The target is ADP-ribose pyrophosphatase YjhB, a NUDIX family protein from Bacillales.

Target sequence: MAASEYYDSLRAKVGAELIYMPCTAAVIRNENNEILFLQAENGEWDLPTGAMEPGETPSQALIRKVWEETGLHVQPIQLQGVFTGKDFRHTYENGDQVEYVMLCFECVVRGGRLDAGSIAAGTAAYYSSCSIPQLVLPYPDSLFADFDHAASFF

Starting minibinder: DDELRELVAKLMETDDPEEKLELLEQMYEVVEEAEDDDDDERYLEFIKEIIEELMEKLREYIASGGDDDDEDWREIEFLLMILQDLIANN

Predicted structure:
Amino acid sequence: MAASEYYDSLRAKVGAELIYMPCTAAVIRNENNEILFLQAENGEWDLPTGAMEPGETPSQALIRKVWEETGLHVQPIQLQGVFTGKDFRHTYENGDQVEYVMLCFECVVRGGRLDAGSIAAGTAAYYSSCSIPQLVLPYPDSLFADFDHAASFF
Amino acid sequence: DDELRELVAKLMETDDPEEKLELLEQMYEVVEEAEDDDDDERYLEFIKEIIEELMEKLREYIASGGDDDDEDWREIEFLLMILQDLIANN
Repeated sequence: MAASEYYDSLRAKVGAELIYMPCTAAVIRNENNEILFLQAENGEWDLPTGAMEPGETPSQALIRKVWEETGLHVQPIQLQGVFTGKDFRHTYENGDQVEYVMLCFECVVRGGRLDAGSIAAGTAAYYSSCSIPQLVLPYPDSLFADFDHAASFF
Repeated sequence: DDELRELVAKLMETDDPEEKLELLEQMYEVVEEAEDDDDDERYLEFIKEIIEELMEKLREYIASGGDDDDEDWREIEFLLMILQDLIANN
């Protein structure tokens, strides 16, 4: 899929200056309550994440990005937190600066299959909450605690 | 974009999988014709992808004689909900 025209255009206008980027992140669990992570090109792990495009609600952006990245069809069921600030700031190698405003949702898988053409086998993995890999962003441990879906639906 | 809204309304009203399939085919053609609009090309591509997945799932459902478990139909319903939300909110 094409890169985001909106963010490319914004970057062209502001240069390397810091921009705020509203993003979504998905906590997706399998039947063993393990959490799905994707491996970035630099070898680090991340939640399935993506920037919101103009006009999208957070749910729409999350559903689209998870579908594009993983092939899974997920429904966000609860906002677990909004993570931002200096700990969620990144400087790219070219000097471009971004500060994420990360809306993080607990999700339920409604369909699809983990084998999207945009990821290779071995670049996505489930981890137990007790063995979370080193992540690109410093999400709090409480985000990954076991989630009781039955209590949430009651 | 009133044509897509009318089609999605009909899509949500009918319970007949074959009628849903026909409506999805019409919606696909409408979205393809809208590609001359420069706004939100990624958005329209995602709508087409959802329509394609829905048509595939409905064809499987029809071919099985409707004997698939409730999970298959729930997936169809979720995809329909996504499609309705995208079209109604734009």

All structures and outcomes here are computed predictions; none was measured.

## Mutant 1: F46N, F78Y, I82M

F46N, F78Y and I82M together give a large predicted loss against the starting design, our current lead. In that lead, binder F46 (helix 3) rests against target R64 and W67. From binder helix 4, F78 covers target H73, V74, Q75 and R110, and I82 meets target I63. The mutant cannot be placed reliably, so its contacts are unknown, and its mutations are dropped.

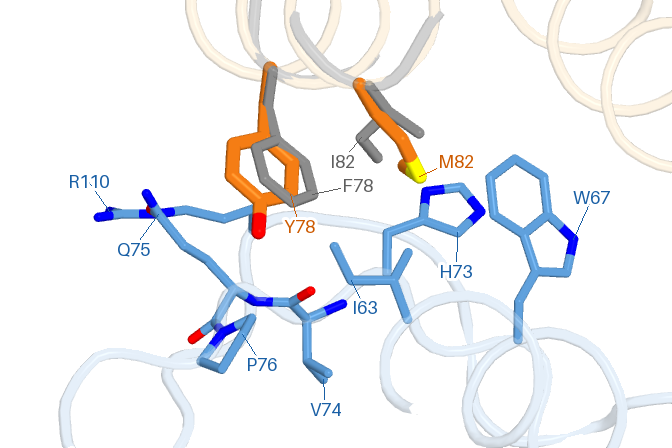
F78Y and I82M overlaid on the lead's pose, with old side chains gray, new ones orange and target residues, including I63, H73 and R110, blue. In every panel, a dashed line is a polar contact in that particular model; the text follows the consensus of the predictions, so the two can differ.

## Mutant 2: F46M, E53S

With F46M and E53S, predicted binding is greatly reduced. The binder shifts, and M46 keeps target W67 but trades R64 for I63. Binder E53 lay against target W67 and H73, whereas serine only grazes H73. Losing both a ring and a long side chain may leave W67 less snugly covered.

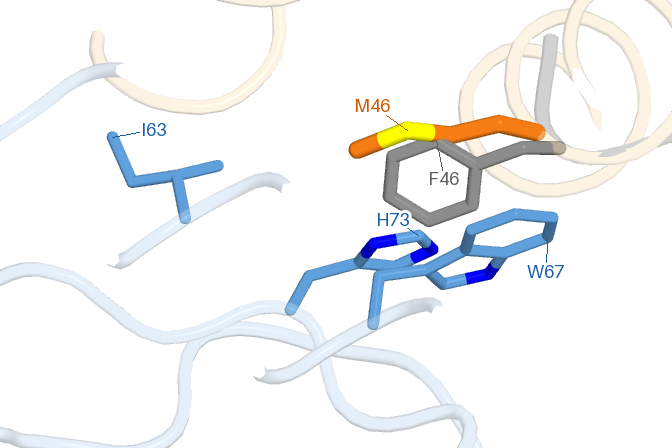
F46M in the mutant's pose, beside target I63, W67 and H73.

## Mutant 3: R42L, F46V, E75T

By the model, R42L, F46V and E75T make the design far less likely to bind. Leucine cannot keep binder R42's salt bridge to target E53, and threonine may be too short for binder E75's hydrogen bond to the target G112 backbone. No dependable pose emerges to check either explanation.

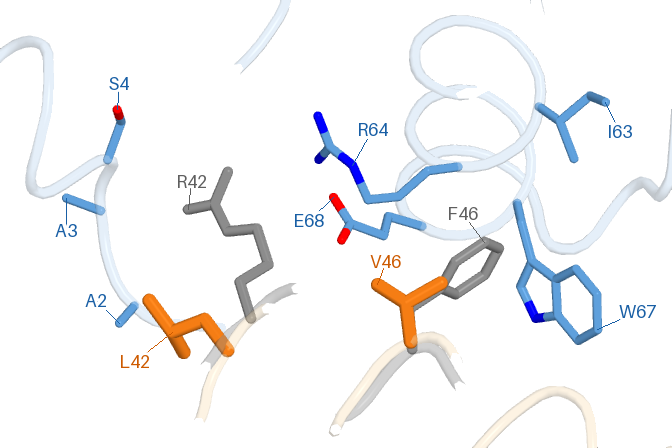
R42L and F46V overlaid on the lead's pose, near target R64, W67 and E68.

## Mutant 4: D40G, I50W, L86I

The combination D40G, I50W and L86I is predicted to be very harmful. Binder I50 touched target W67; tryptophan also reaches I63 and H73, but binder L79 loses W67, perhaps through crowding. The loop glycine gives up a faint contact with target P54, while I86 still meets target Q60. These contacts hardly explain so large a loss.

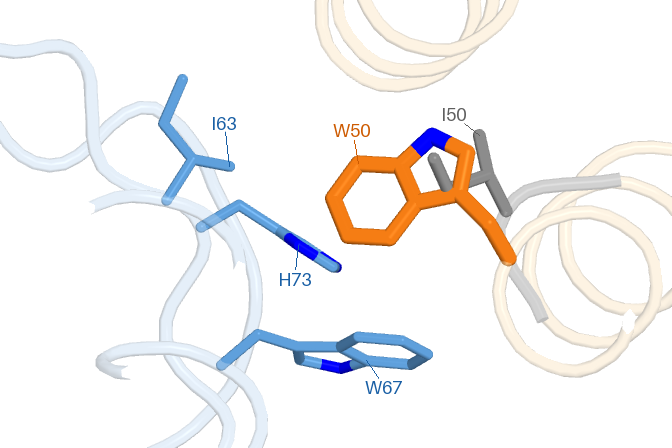
I50W with target I63, W67 and H73.

## Mutant 5: F46V, F78M

Pairing F46V with F78M sharply reduces predicted binding. The binder loses two aromatic rings, one against target W67 and one across target H73 to Q75, and its placement becomes uncertain. Valine and methionine are still hydrophobic, which suggests that shape matters at one or both sites.

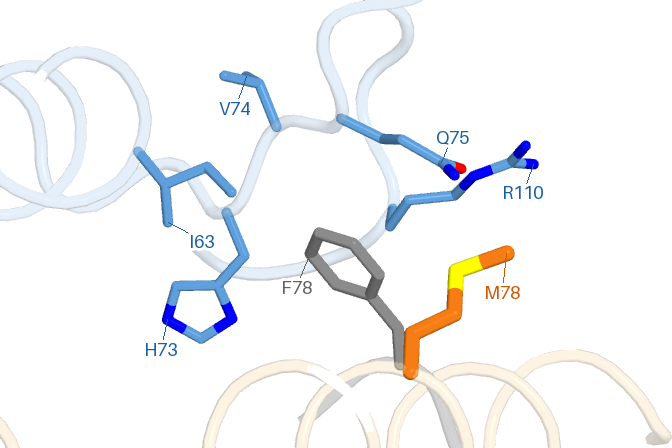
F78M overlaid on the lead's pose, by target H73, V74, Q75 and R110.

## Mutant 6: F46Y, L79A

F46Y plus L79A brings a large predicted loss. The new contacts are unresolved, but alanine probably cannot reach target W67 and H73 as binder L79 did. Tyrosine keeps the ring while adding a hydroxyl that may be costly to bury.

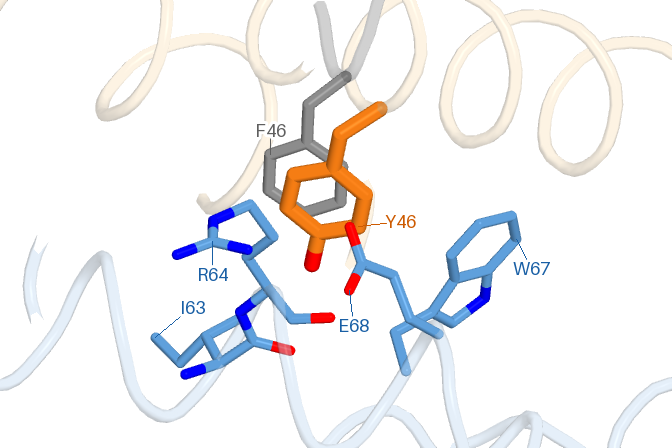
F46Y among target I63, R64, W67 and E68.

## Mutant 7: F46V, D67L

The mutant carrying F46V and D67L is much less likely to bind, by the model, and has no well-defined pose. Binder D67 lies in a loop without stable target contacts, so suspicion falls on removing the ring from target R64 and W67, though a loop effect remains possible.

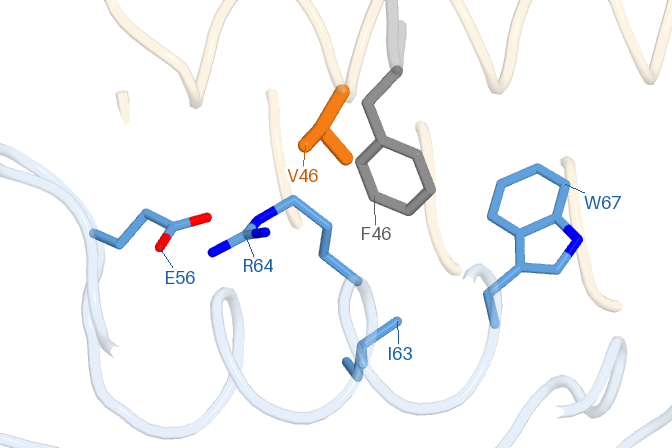
F46V with target I63, R64 and W67.

## Mutant 8: R42V, L79A

R42V and L79A are predicted to be strongly harmful together. Valine removes the charge that paired with target E53, and alanine trims the side chain lying against target W67 and H73. The model cannot settle on a placement, so keeping binder F46 appears insufficient by itself.

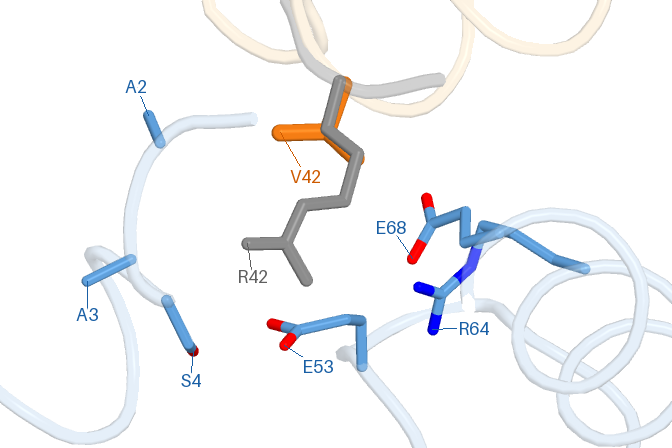
R42V overlaid on the lead's pose, near target E53, R64 and E68.

## Mutant 9: R42T, F46P

After R42T and F46P, predicted binding is severely reduced. Both original side chains leaned on target R64, and both replacements are smaller. Proline may also distort binder helix 3, although there is no trustworthy complex to inspect.

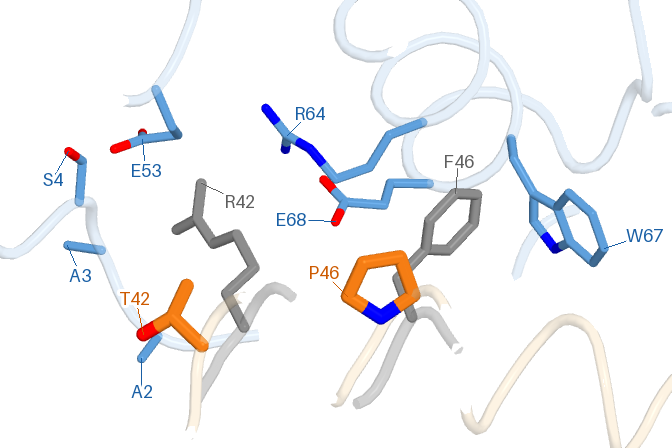
R42T and F46P overlaid on the lead's pose, with target E53, R64 and W67.

## Mutant 10: I50M, D72L, L86Y

Introducing I50M, D72L and L86Y produces a heavy predicted loss. In the current lead, binder I50 meets target W67, binder L86 meets target Q60, and binder D72 has no lasting partner. Flexible methionine or bulky tyrosine might fit poorly, but the uncertain pose leaves the cause open.

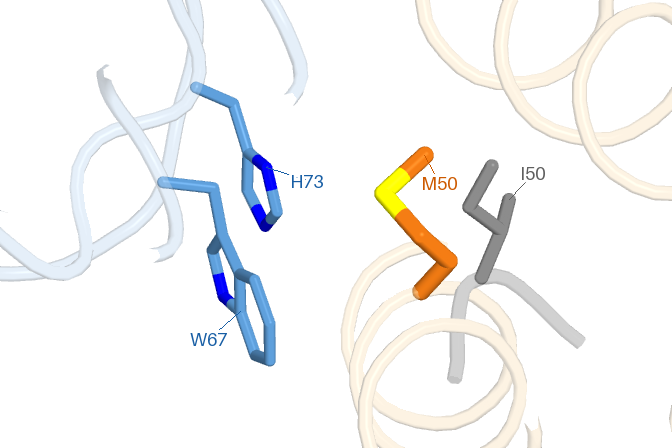
I50M beside target W67 and H73.

## Mutant 11: F46M, F78Y, D85K

F46M, F78Y and D85K leave the design far less likely to bind, by the model. The binder moves, with M46 against target I63, R64 and W67. Y78 leaves target H73 to Q75, keeping R110 and adding F154. K85 meets target S59 and replaces the aspartate's hydrogen bond to target Q60 with one involving backbone. Leaving that target strand may outweigh the new contacts.

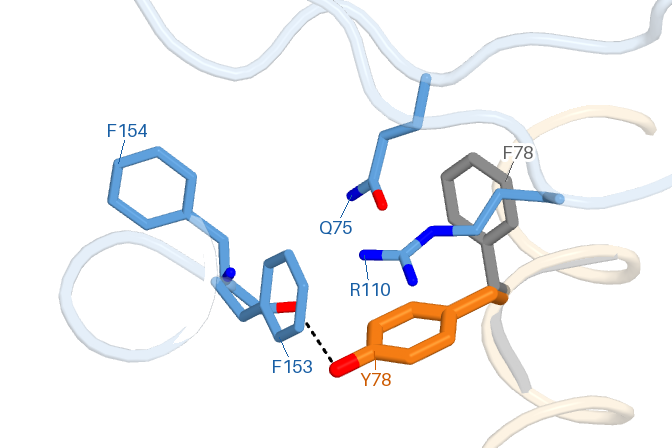
F78Y in the mutant's pose, with target Q75, R110 and F154.

## Mutant 12: E45D, F46Y, L79N

With E45D, F46Y and L79N, the predicted loss is large. Binder E45 had no persistent contact, whereas F46 and L79 both touched target W67. Adding polar groups around that indole ring may be unfavorable, though the mutant's own contacts cannot be assigned.

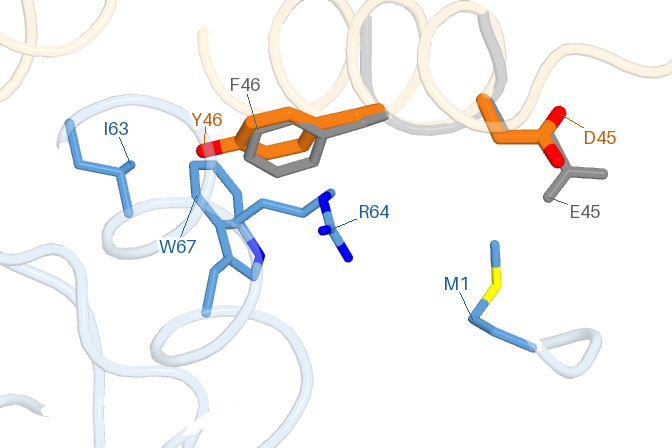
F46Y and E45D overlaid on the lead's pose, near target I63, R64 and W67.

## Mutant 13: I82Y, L86H

I82Y with L86H is predicted to be very harmful. The original aliphatic side chains on binder helix 4 met target I63 and Q60, respectively. More polar, rigid rings may not fit there, and the model finds no convincing arrangement.

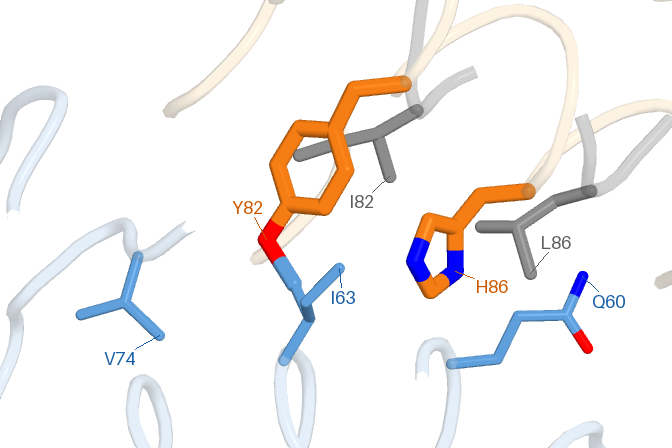
I82Y and L86H with target Q60, I63 and V74.

## Mutant 14: E49S, E75D

With E49S and E75D, predicted binding is improved. Binder E49 simply lay against target W67; serine keeps that contact and hydrogen bonds to both W67 and H73. At binder position 75, aspartate exchanges contacts with target G111 and G112 for packing and a salt bridge with R110.

The pose shifts too. Binder E53 takes over target G111 and the G112 backbone, binder F78 gains target I63, and binder I50 leaves target W67. Binder R42 also moves away from the like-charged target R64. Shorter polar side chains plausibly allow a better seating, though neither mutation is tested alone. Both carry forward in the new current lead.

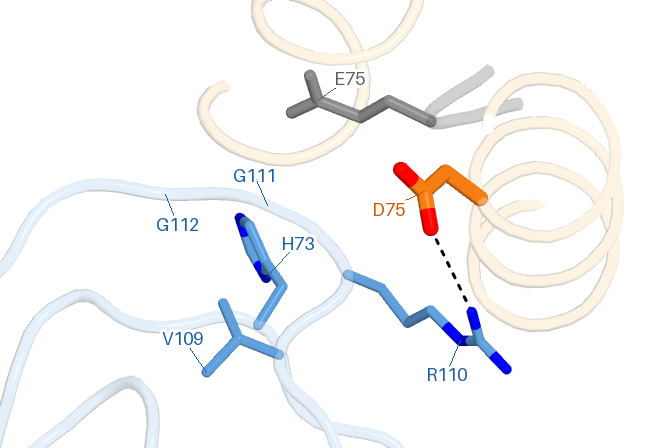
E75D with target R110, G111 and G112.

## Mutant 15: F46P, R74D, L80K

Adding F46P, R74D and L80K causes a large predicted loss. In the current lead, binder F46 touches target I63, R64, W67 and H73; proline retains only W67. Binder position 74 brushes target R110 either way, and position 80 stays out of steady contact. Lost packing or helix strain seems likeliest, and the lead stands.

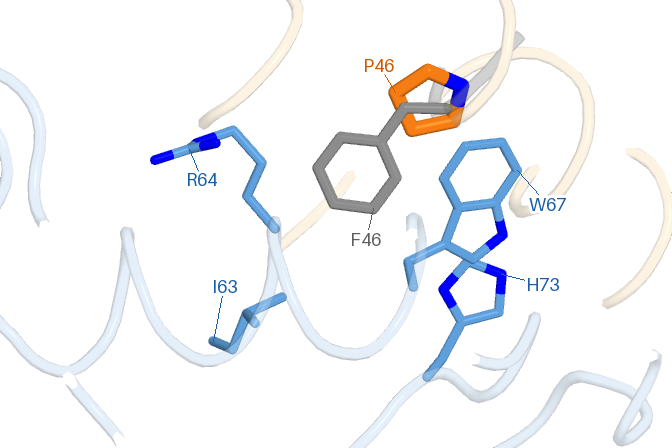
F46P among target I63, R64, W67 and H73.

## Mutant 16: K10Q, E53D, M81E

K10Q, E53D and M81E yield a predicted gain and are kept. Binder D53 holds the glutamate's contact with target G111 and its hydrogen bond to the G112 backbone. Binder positions 10 and 81 make no stable target contact before or after, so the contacts do not explain the improvement.

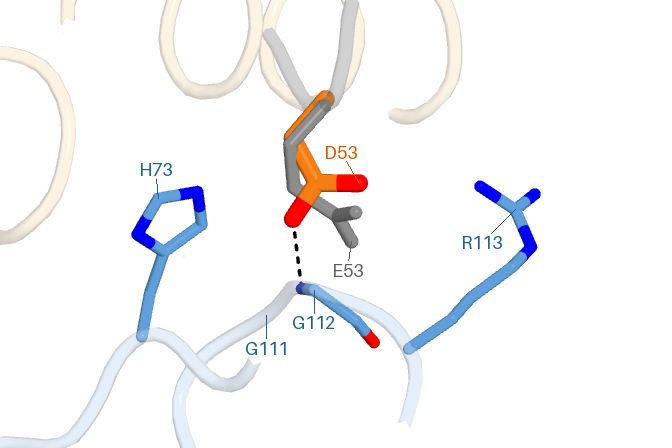
E53D near target G111, G112 and R113.

## What this target wants

The best design is mutant 16, which carries K10Q, E49S, E53D, E75D and M81E. By the model, it is far more likely to bind than the start, and its interface is confidently predicted.

Final sequence: DDELRELVAQLMETDDPEEKLELLEQMYEVVEEAEDDDDDERYLEFIKSIIEDLMEKLREYIASGGDDDDEDWRDIEFLLEILQDLIANN

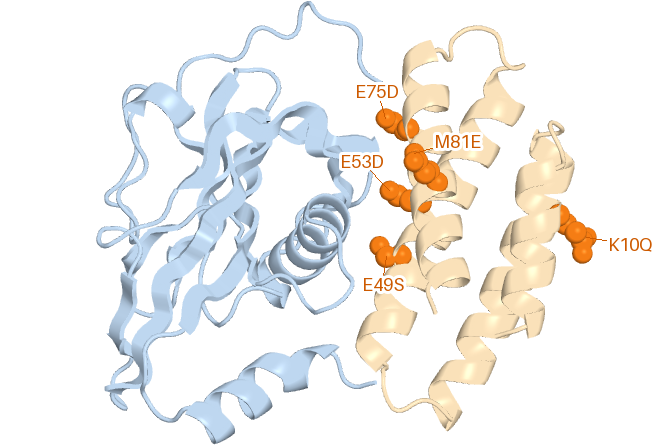
The final complex, with the target pale blue, the binder pale orange and side chains that differ from the start as orange spheres.

The predictions favor a hydrophobic center supplied by binder helices 3 and 4. Phenylalanine at 46 spans target I63, R64, W67 and H73, and phenylalanine at 78 spans target I63, V74, Q75 and R110. Aliphatic binder residues fill in, with I50 and L79 against target H73 and I82 against target I63. Binder R42 and E45 further cover target W67.

Around this center, the predictions favor small or acidic polar side chains. Binder S49 hydrogen bonds to target W67 and H73, binder D53 to the target G112 backbone, and binder D85 to target Q60. Binder D75 and E56 form salt bridges with target R110 and R113, respectively.

They disfavor replacing either phenylalanine or R42, making L79 smaller or polar, placing rings at binder positions 50, 82 or 86, and putting proline in helix 3. Every mutant combines mutations, so these preferences are inferences from groups of changes rather than verdicts on single residues.